# A nanobody against a NifU C-terminal domain protein

The target is the NIF system FeS cluster assembly NifU C-terminal domain-containing protein from Armatimonadota.

Target sequence: MLDEVRDAMVEVQAYARSHGGRIELIGVDEKGNVSVRFRGTCRGCPLSEITLRNGIEQRLREWVPGVRSVIRRD

Starting nanobody, numbered sequentially along the chain: DVQLVESGGGVVQPGGSLRLSCVASGYDLSKASVGWYRQAPGKEREKVAHISTIGGTYYADSAKGRFTISRDESKNTVYLQMNSLRPEDTAAYYCRAYDFFTGASYWGQGTLVTVSS

Here is the predicted structure of the unmutated complex.
Amino acid sequence: MLDEVRDAMVEVQAYARSHGGRIELIGVDEKGNVSVRFRGTCRGCPLSEITLRNGIEQRLREWVPGVRSVIRRD
Amino acid sequence: DVQLVESGGGVVQPGGSLRLSCVASGYDLSKASVGWYRQAPGKEREKVAHISTIGGTYYADSAKGRFTISRDESKNTVYLQMNSLRPEDTAAYYCRAYDFFTGASYWGQGTLVTVSS
């Protein structure tokens, strides 16, 4: 799962950049929770981060079997 | 107007091989992650393999060691080489392109694979 998420994160970065942000993959647990850190101009803007997190979660859940959620970490 | 067209399906005996092709028009497949899915009668559609924009691959447990996914970017085509086919591989096979940037999915109409004596 981690390798599949890591590969998908390459593609997700284009989505993140279109929203003025960048993301850093922290890890993937065995339950399918993907931990990320937000970087760039979206950091500290709760509405922008919520929208970006939801979009990333949608894409990862849609494409990578077993992904359940995306969790923002500081 | 994006179209994905699958081909290469047919009837084979157990232990046989088939190569499926998915050709896109109106969309550059190098921009998408591409997956192969199958659906047997009365069952839910399941992903059997995918290939990412950077060449990373995924295989379902049922396909590992028997199926190989690949790209030919010069032909805007993705292949699924299916070896050591079994009756339980009988299904309609569908190609899907997923554009992570836009969130859009494009699906083909499917090609039928039948594995029987």
């Amino acid at each position: 799962m981690l390798d599949e998420v890591r590969d998908a994160m390459v593609e997700v970065q284009a989505y993140a950049r279109s929203h003025g942000g960048r993301i850093e993959l922290i890890g993937v647990d065995e339950k399918g929770n993907v931990s990320v850190r937000f970087r760039g101009t979206c950091r500290g803007c709760p509405l922008s981060e919520i929208t970006l997190r939801n979009g990333i979660e949608q894409r990862l859940r849609e494409w990578v079997p077993g992904v359940r959620s995306v969790i923002r970490r500081d | 107007d994006v179209q994905l067209v699958e081909s290469g399906g047919g009837v084979v005996q157990p232990g046989g091989s088939l190569r499926l092709s998915c050709v896109a028009s109106g969309y550059d497949l190098s921009k998408a992650s591409v997956g192969w899915y199958r659906q047997a009668p009365g069952k839910e559609r399941e992903k059997v393999a995918h290939i990412s924009t950077i060449g990373g691959t995924y295989y379902a447990d049922s396909a590992k060691g028997r199926f190989t996914i690949s790209r030919d970017e010069s032909k805007n085509t993705v292949y699924l080489q299916m070896n050591s086919l079994r009756p339980e591989d009988t299904a309609a096979y569908y190609c899907r392109a997923y554009d992570f940037f836009t969130g859009a999915s494009y699906w083909g109409q499917g090609t039928l694979v039948t594995v029987s004596s």

All structures and binding effects here are computed, not measured.

## Y98R

The Y98R variant shows much poorer predicted binding than the starting design, our first baseline. In the binder's CDR3, Y98 rests against target helix residues R59, E62 and W63. With arginine, the model cannot place the nanobody reliably. A possible charge pairing with E62 apparently cannot replace the ring.

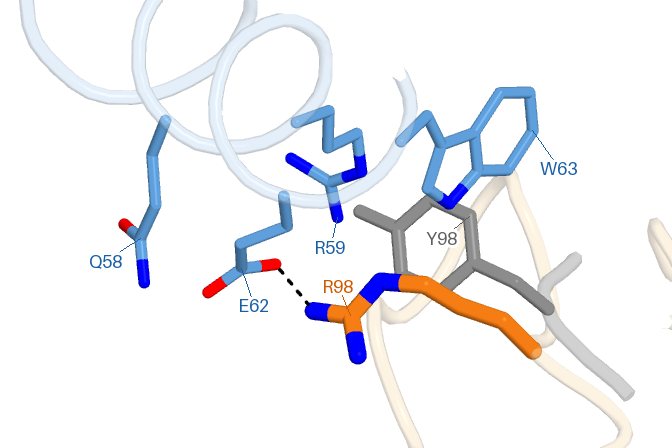
Y98R beside target R59, E62 and W63, with the old side chain gray, the new one orange and target residues blue. The close-ups each come from a single predicted structure, whose polar contacts are dashed; the description keeps to bonds found in a majority of the models.

## F100E and S105T

Together, F100E and S105T are flagged for a large predicted affinity loss. Both sit in CDR3: F100 lies against target A8, E11, V12, R59 and W63, while S105 only grazes E62. No dependable pose remains. Putting a carboxylate in a partly hydrophobic site beside target E11 is a plausible cause, though the changes are not separated.

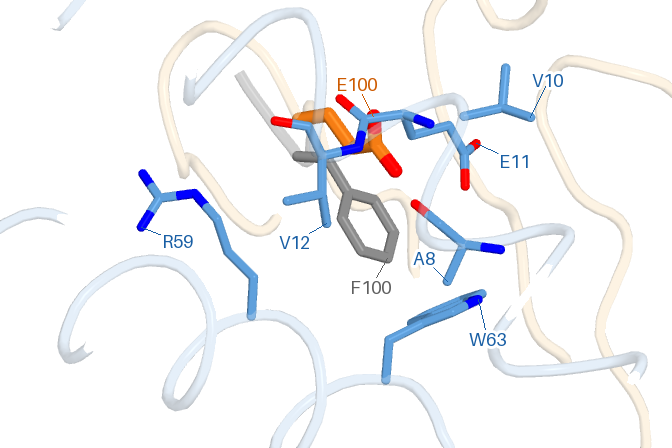
F100E, overlaid on the earlier pose, among target A8, E11, V12, R59 and W63.

## S52N

The expectation is that S52N strengthens binding. This CDR2 serine hardly reaches target D7 and E11, whereas the longer asparagine lies against D7 and hydrogen-bonds to it. Binder H50 also gains contact with D7, while F100 loses target V12. A neutral donor that reaches the carboxylate probably explains the gain. S52N joins the baseline.

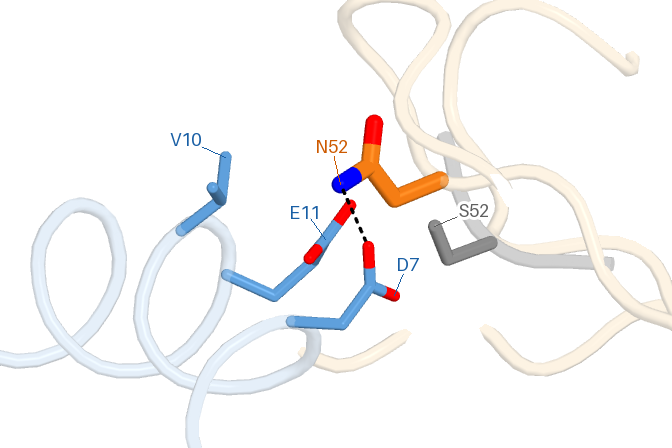
S52N near target D7, V10 and E11.

## Y98K

Think of Y98K as a major downgrade to predicted binding. The tyrosine's packing on target R59, E62 and W63 gives way to an uncertain pose. Like arginine, lysine offers a flexible, positively charged chain where a rigid ring seems to be needed.

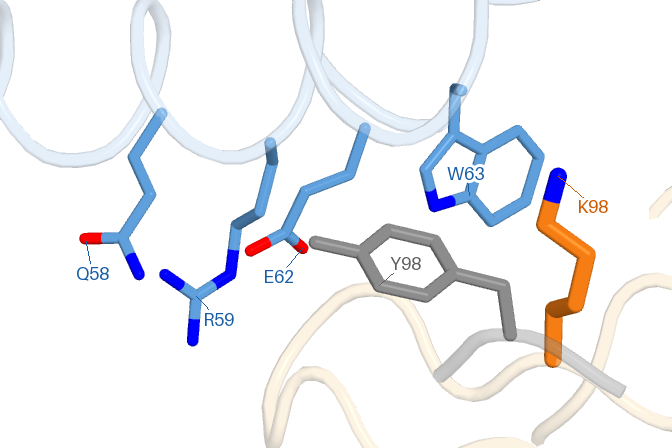
Y98K beside target R59, E62 and W63.

## Y98F

By the model's reckoning, the Y98F variant binds about as well as the baseline. Phenylalanine lies against the same target residues, R59, E62 and W63, suggesting that the ring does the work and the hydroxyl adds little. The baseline keeps tyrosine.

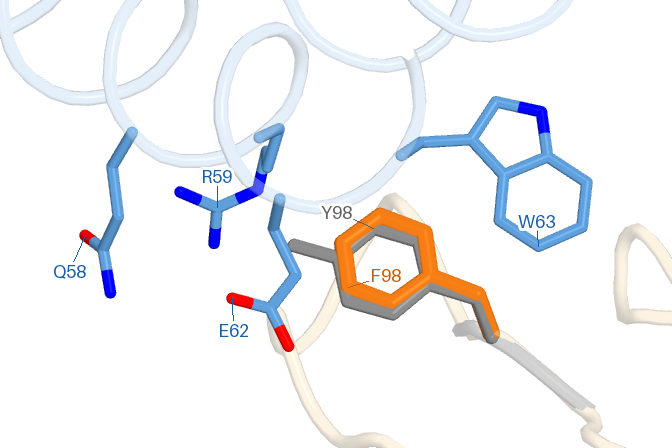
Y98F beside target R59, E62 and W63.

## S105N

With S105N, predicted binding holds roughly steady. Asparagine turns a marginal contact with target E62 into a hydrogen bond. A new bond need not be a net gain, perhaps because both partners must give up bonds to water. The change is not kept.

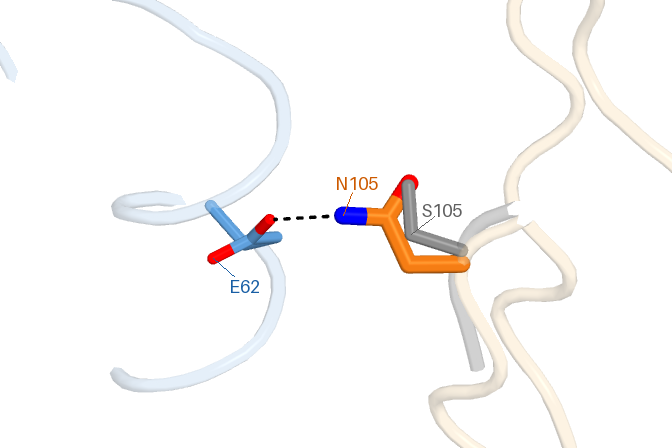
S105N near target E62.

## T53N

The T53N variant shows far poorer predicted binding. In CDR2, T53 touches target E11 and hydrogen-bonds to it through both backbone and side chain. Asparagine keeps all of this, and binder N52 gains contact with E11, so the contacts do not explain the loss. Threonine stays.

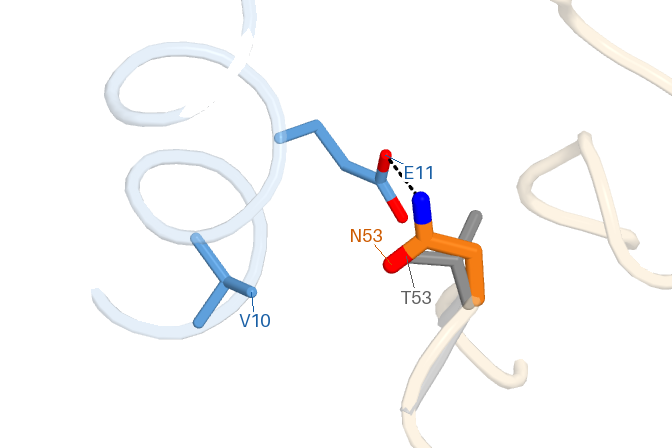
T53N near target V10 and E11.

## F101I

F101I is flagged for a predicted affinity gain. In the baseline, this CDR3 phenylalanine lies on target A14 and S18. Isoleucine lies on A14 and Y15 instead and preserves the backbone hydrogen bond to target R59. A compact, branched hydrophobe may fit this stretch of helix more snugly. F101I is carried forward.

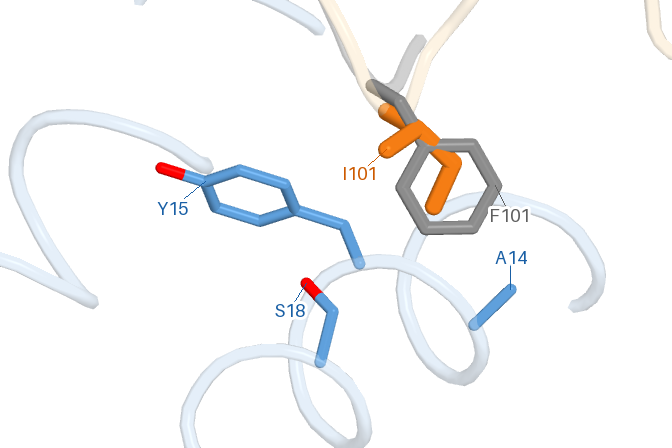
F101I against target A14, Y15 and S18.

## S33A and Y58V

The expectation is that S33A and Y58V together strengthen binding. In CDR1, alanine gives up the serine's hydrogen bond to target E11 but packs against both E11 and W63. In CDR2, valine keeps the tyrosine's contact with target E4 and adds D7, while binder H50 stops packing on D7.

Smaller nonpolar side chains may let the surfaces fit more closely, but neither change can be credited alone. Both enter the baseline.

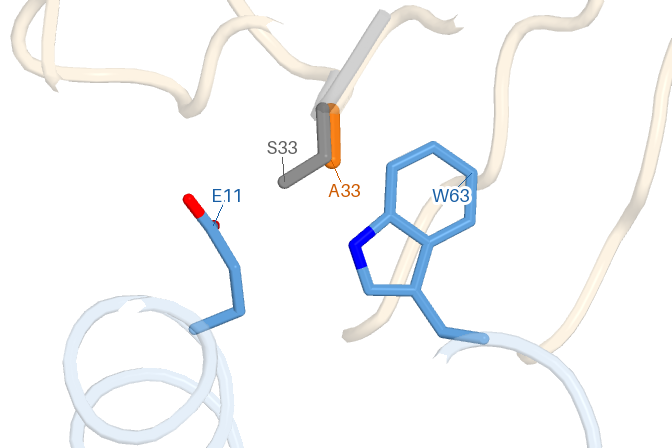
S33A near target E11 and W63.

## F100I

Think of F100I as a severe downgrade to modelled binding. F100 spans target E11, V12, R59 and W63, and its backbone hydrogen-bonds to R59. With isoleucine, the model finds no trustworthy arrangement. Hydrophobicity alone seems insufficient: bridging these helices probably takes the ring's length and flat shape. F100 stays.

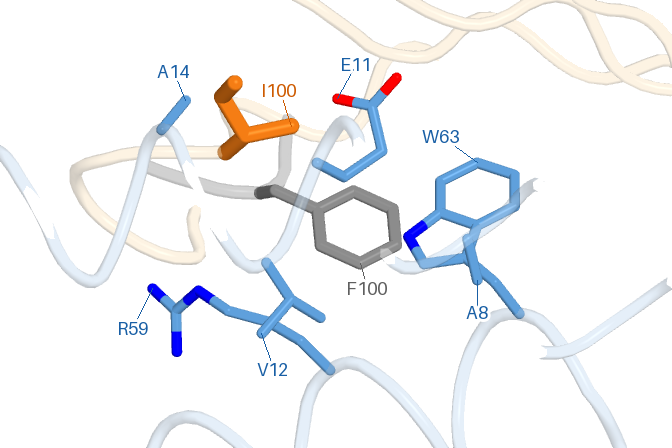
F100I among target E11, V12, R59 and W63.

## R96Y and F100N

By the model's reckoning, the variant with R96Y and F100N is a much weaker binder than the baseline. R96, in CDR3, forms a salt bridge with target E62, hydrogen-bonds to its backbone, and leans on E62 and W63. Tyrosine removes that charge, while asparagine replaces the F100 ring with a small polar group. The pose becomes uncertain, and either change could be responsible.

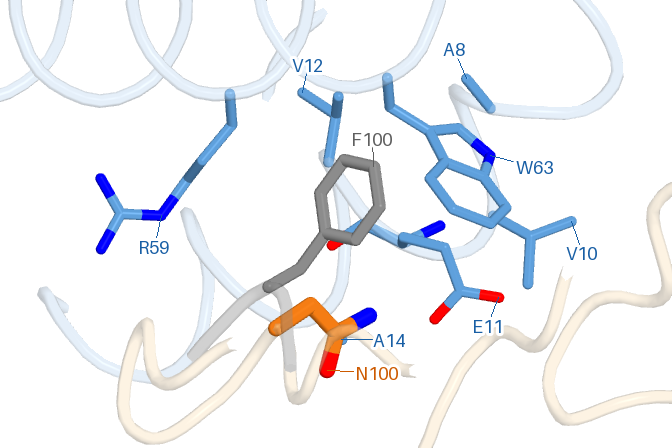
F100N, overlaid on the earlier pose, among target E11, V12, R59 and W63.

## Y98S

With Y98S, predicted binding deteriorates sharply, and no reliable pose emerges. Serine retains a hydroxyl but is presumably too short to cover target R59, E62 and W63. This complements Y98F, which keeps the ring without the hydroxyl and is tolerated.

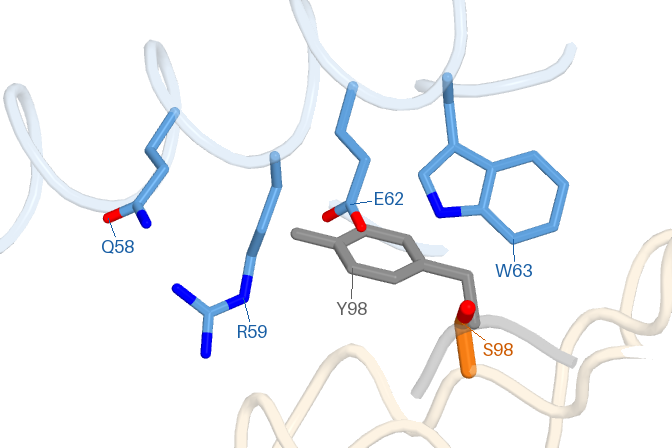
Y98S beside target R59, E62 and W63.

## N52R and R96V

The variant with N52R and R96V shows much poorer predicted binding. R52 trades the asparagine's hydrogen bond for a salt bridge with target D7 and touches V10, but V96 makes no lasting target contact. Elsewhere, the binder's framework residue K47 loses its salt bridge with target E4, V58 loses E4, and T53 stops packing on E11.

The new salt bridge comes with a loosened interface, and we cannot tell whether R52 helps or harms. Neither change is kept.

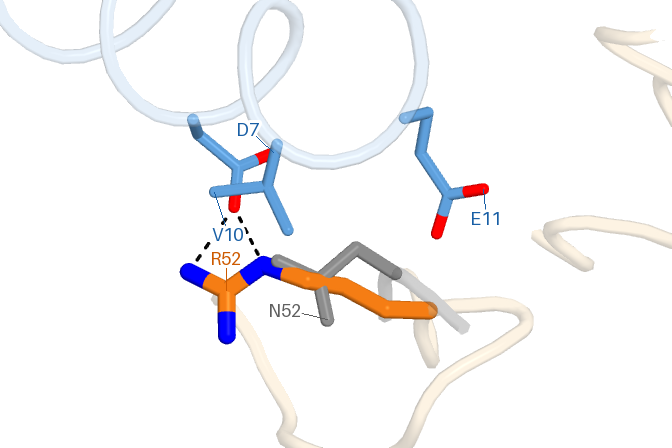
N52R near target D7, V10 and E11.

## G35Y

G35Y is flagged for a large predicted affinity loss. This CDR1 glycine just brushes target W63, and with tyrosine the model cannot settle on a complex. A sparse contact need not mean spare room: the ring may crowd W63 or neighbouring binder side chains.

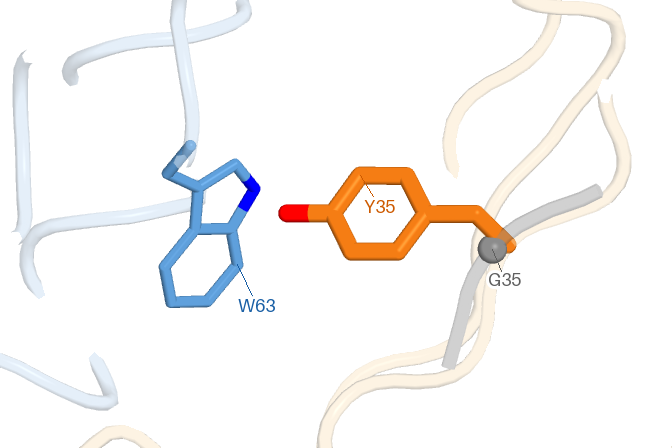
G35Y near target W63.

## V34I and F100I

The expectation is that V34I with F100I greatly weakens binding. V34, in CDR1, makes only glancing contact with target W63, whereas F100 is extensively packed. The pair yields no dependable pose. Since F100I does the same alone, we learn little about V34I.

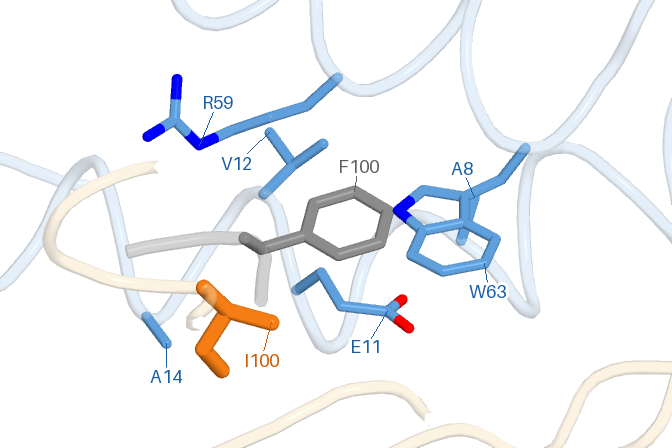
F100I among target E11, V12, R59 and W63.

## Y98T

Think of Y98T as a steep downgrade to predicted binding. The binder's placement again becomes uncertain. Threonine has a methyl group that serine lacks, but probably still offers too little surface to target R59, E62 and W63.

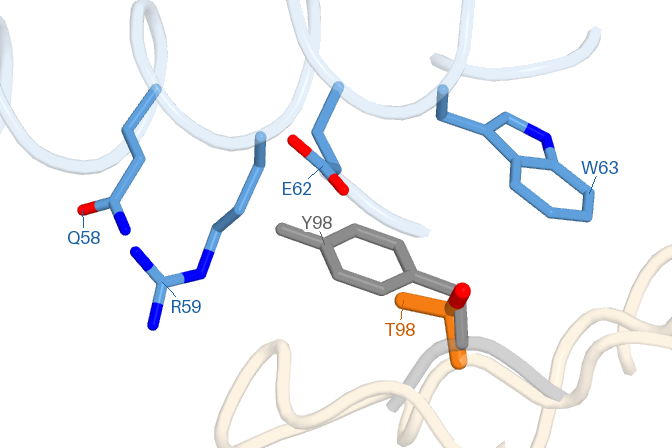
Y98T, overlaid on the earlier pose, beside target R59, E62 and W63.

## R96N

By the model's reckoning, the R96N variant binds far more weakly than the baseline, and it has no reliable pose. Asparagine can donate hydrogen bonds but lacks the charge and reach that arginine brings to target E62 and W63. This single change shows that position 96 matters in its own right, so it may also contribute to the losses with R96Y and R96V.

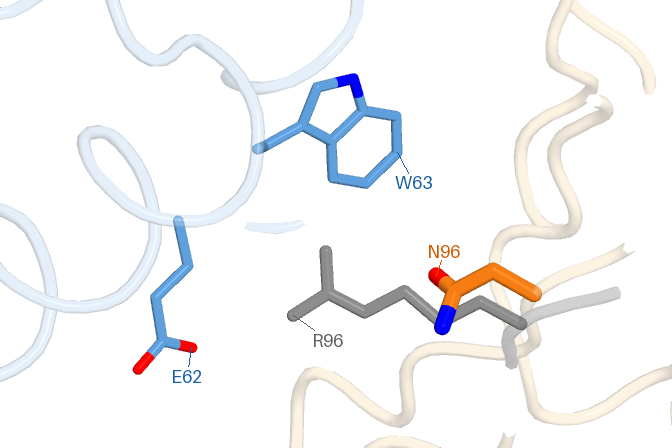
R96N near target E62 and W63.

## N52D and T102E

With N52D and T102E, predicted binding falls far below the baseline. Aspartate replaces the donor to target D7 with a like charge, while glutamate goes into a CDR3 position that only skims target R59. The model cannot place this variant with confidence. Repulsion from D7 is a reasonable suspicion, but T102E may contribute too.

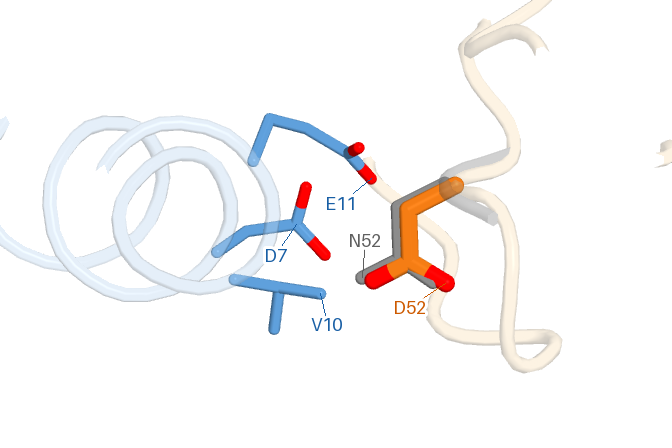
N52D, overlaid on the earlier pose, near target D7, V10 and E11.

## Y98H

The Y98H variant shows far poorer predicted binding. Histidine still packs against target E62 and W63 but loses R59, although binder T102 gains a backbone hydrogen bond to R59. A smaller, more polar ring apparently cannot cover the site as tyrosine or phenylalanine does. The baseline stands.

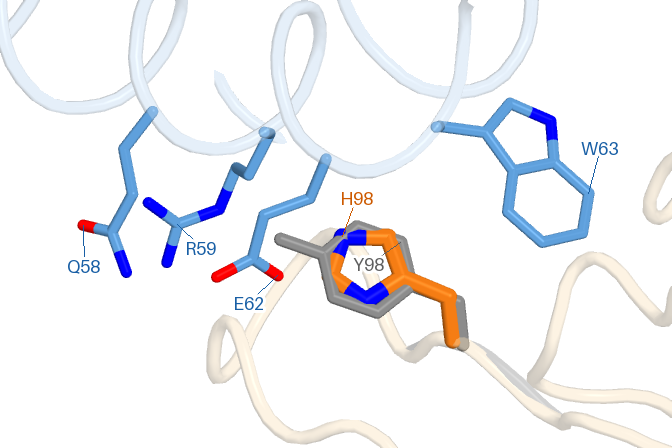
Y98H beside target R59, E62 and W63.

## The final design

The best design carries S33A, S52N, Y58V and F101I. It is predicted to bind far better than the start, with a confidently modelled interface.

Final sequence: DVQLVESGGGVVQPGGSLRLSCVASGYDLSKAAVGWYRQAPGKEREKVAHINTIGGTVYADSAKGRFTISRDESKNTVYLQMNSLRPEDTAAYYCRAYDFITGASYWGQGTLVTVSS

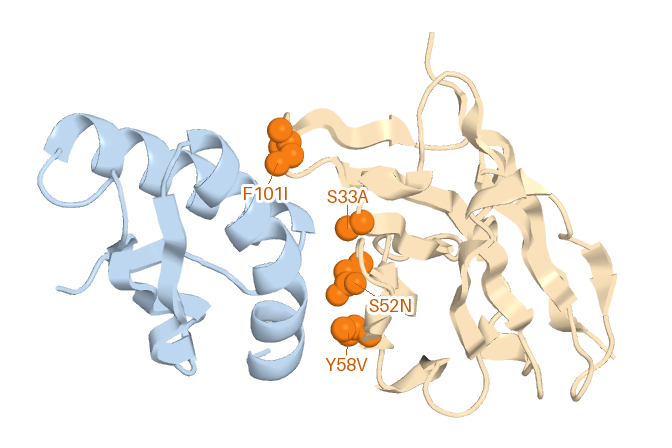
The final complex, with the target pale blue, the binder pale orange and side chains that differ from the start as orange spheres.

## What this target wants from a binder

The predictions favor a CDR3 anchored around target R59, E62 and W63. At binder position 96, keep arginine, which pairs with E62. Position 98 needs a large aromatic ring, tyrosine or phenylalanine. At 100, keep phenylalanine, which spans from this patch to target E11 and V12. At 101, isoleucine is preferred to phenylalanine against target A14 and Y15.

Along the target's acidic helix face, the predictions favor asparagine at binder position 52 to donate to D7, and threonine at 53 beside E11. Alanine at 33 and valine at 58 are favored as a pair. Binder K47, H50 and I54 also contact the target in the final model, but their roles are not tested by substitution.

Avoid charged or small polar residues, including histidine, at 98. Also avoid isoleucine at 100, asparagine at 53 or 96, and bulk at 35. Acidic side chains at 52 and 100 look risky, though they appear only alongside other changes. Across these predictions, preserving the fit of the CDR3 anchors appears to matter more than adding a hydrogen bond or salt bridge.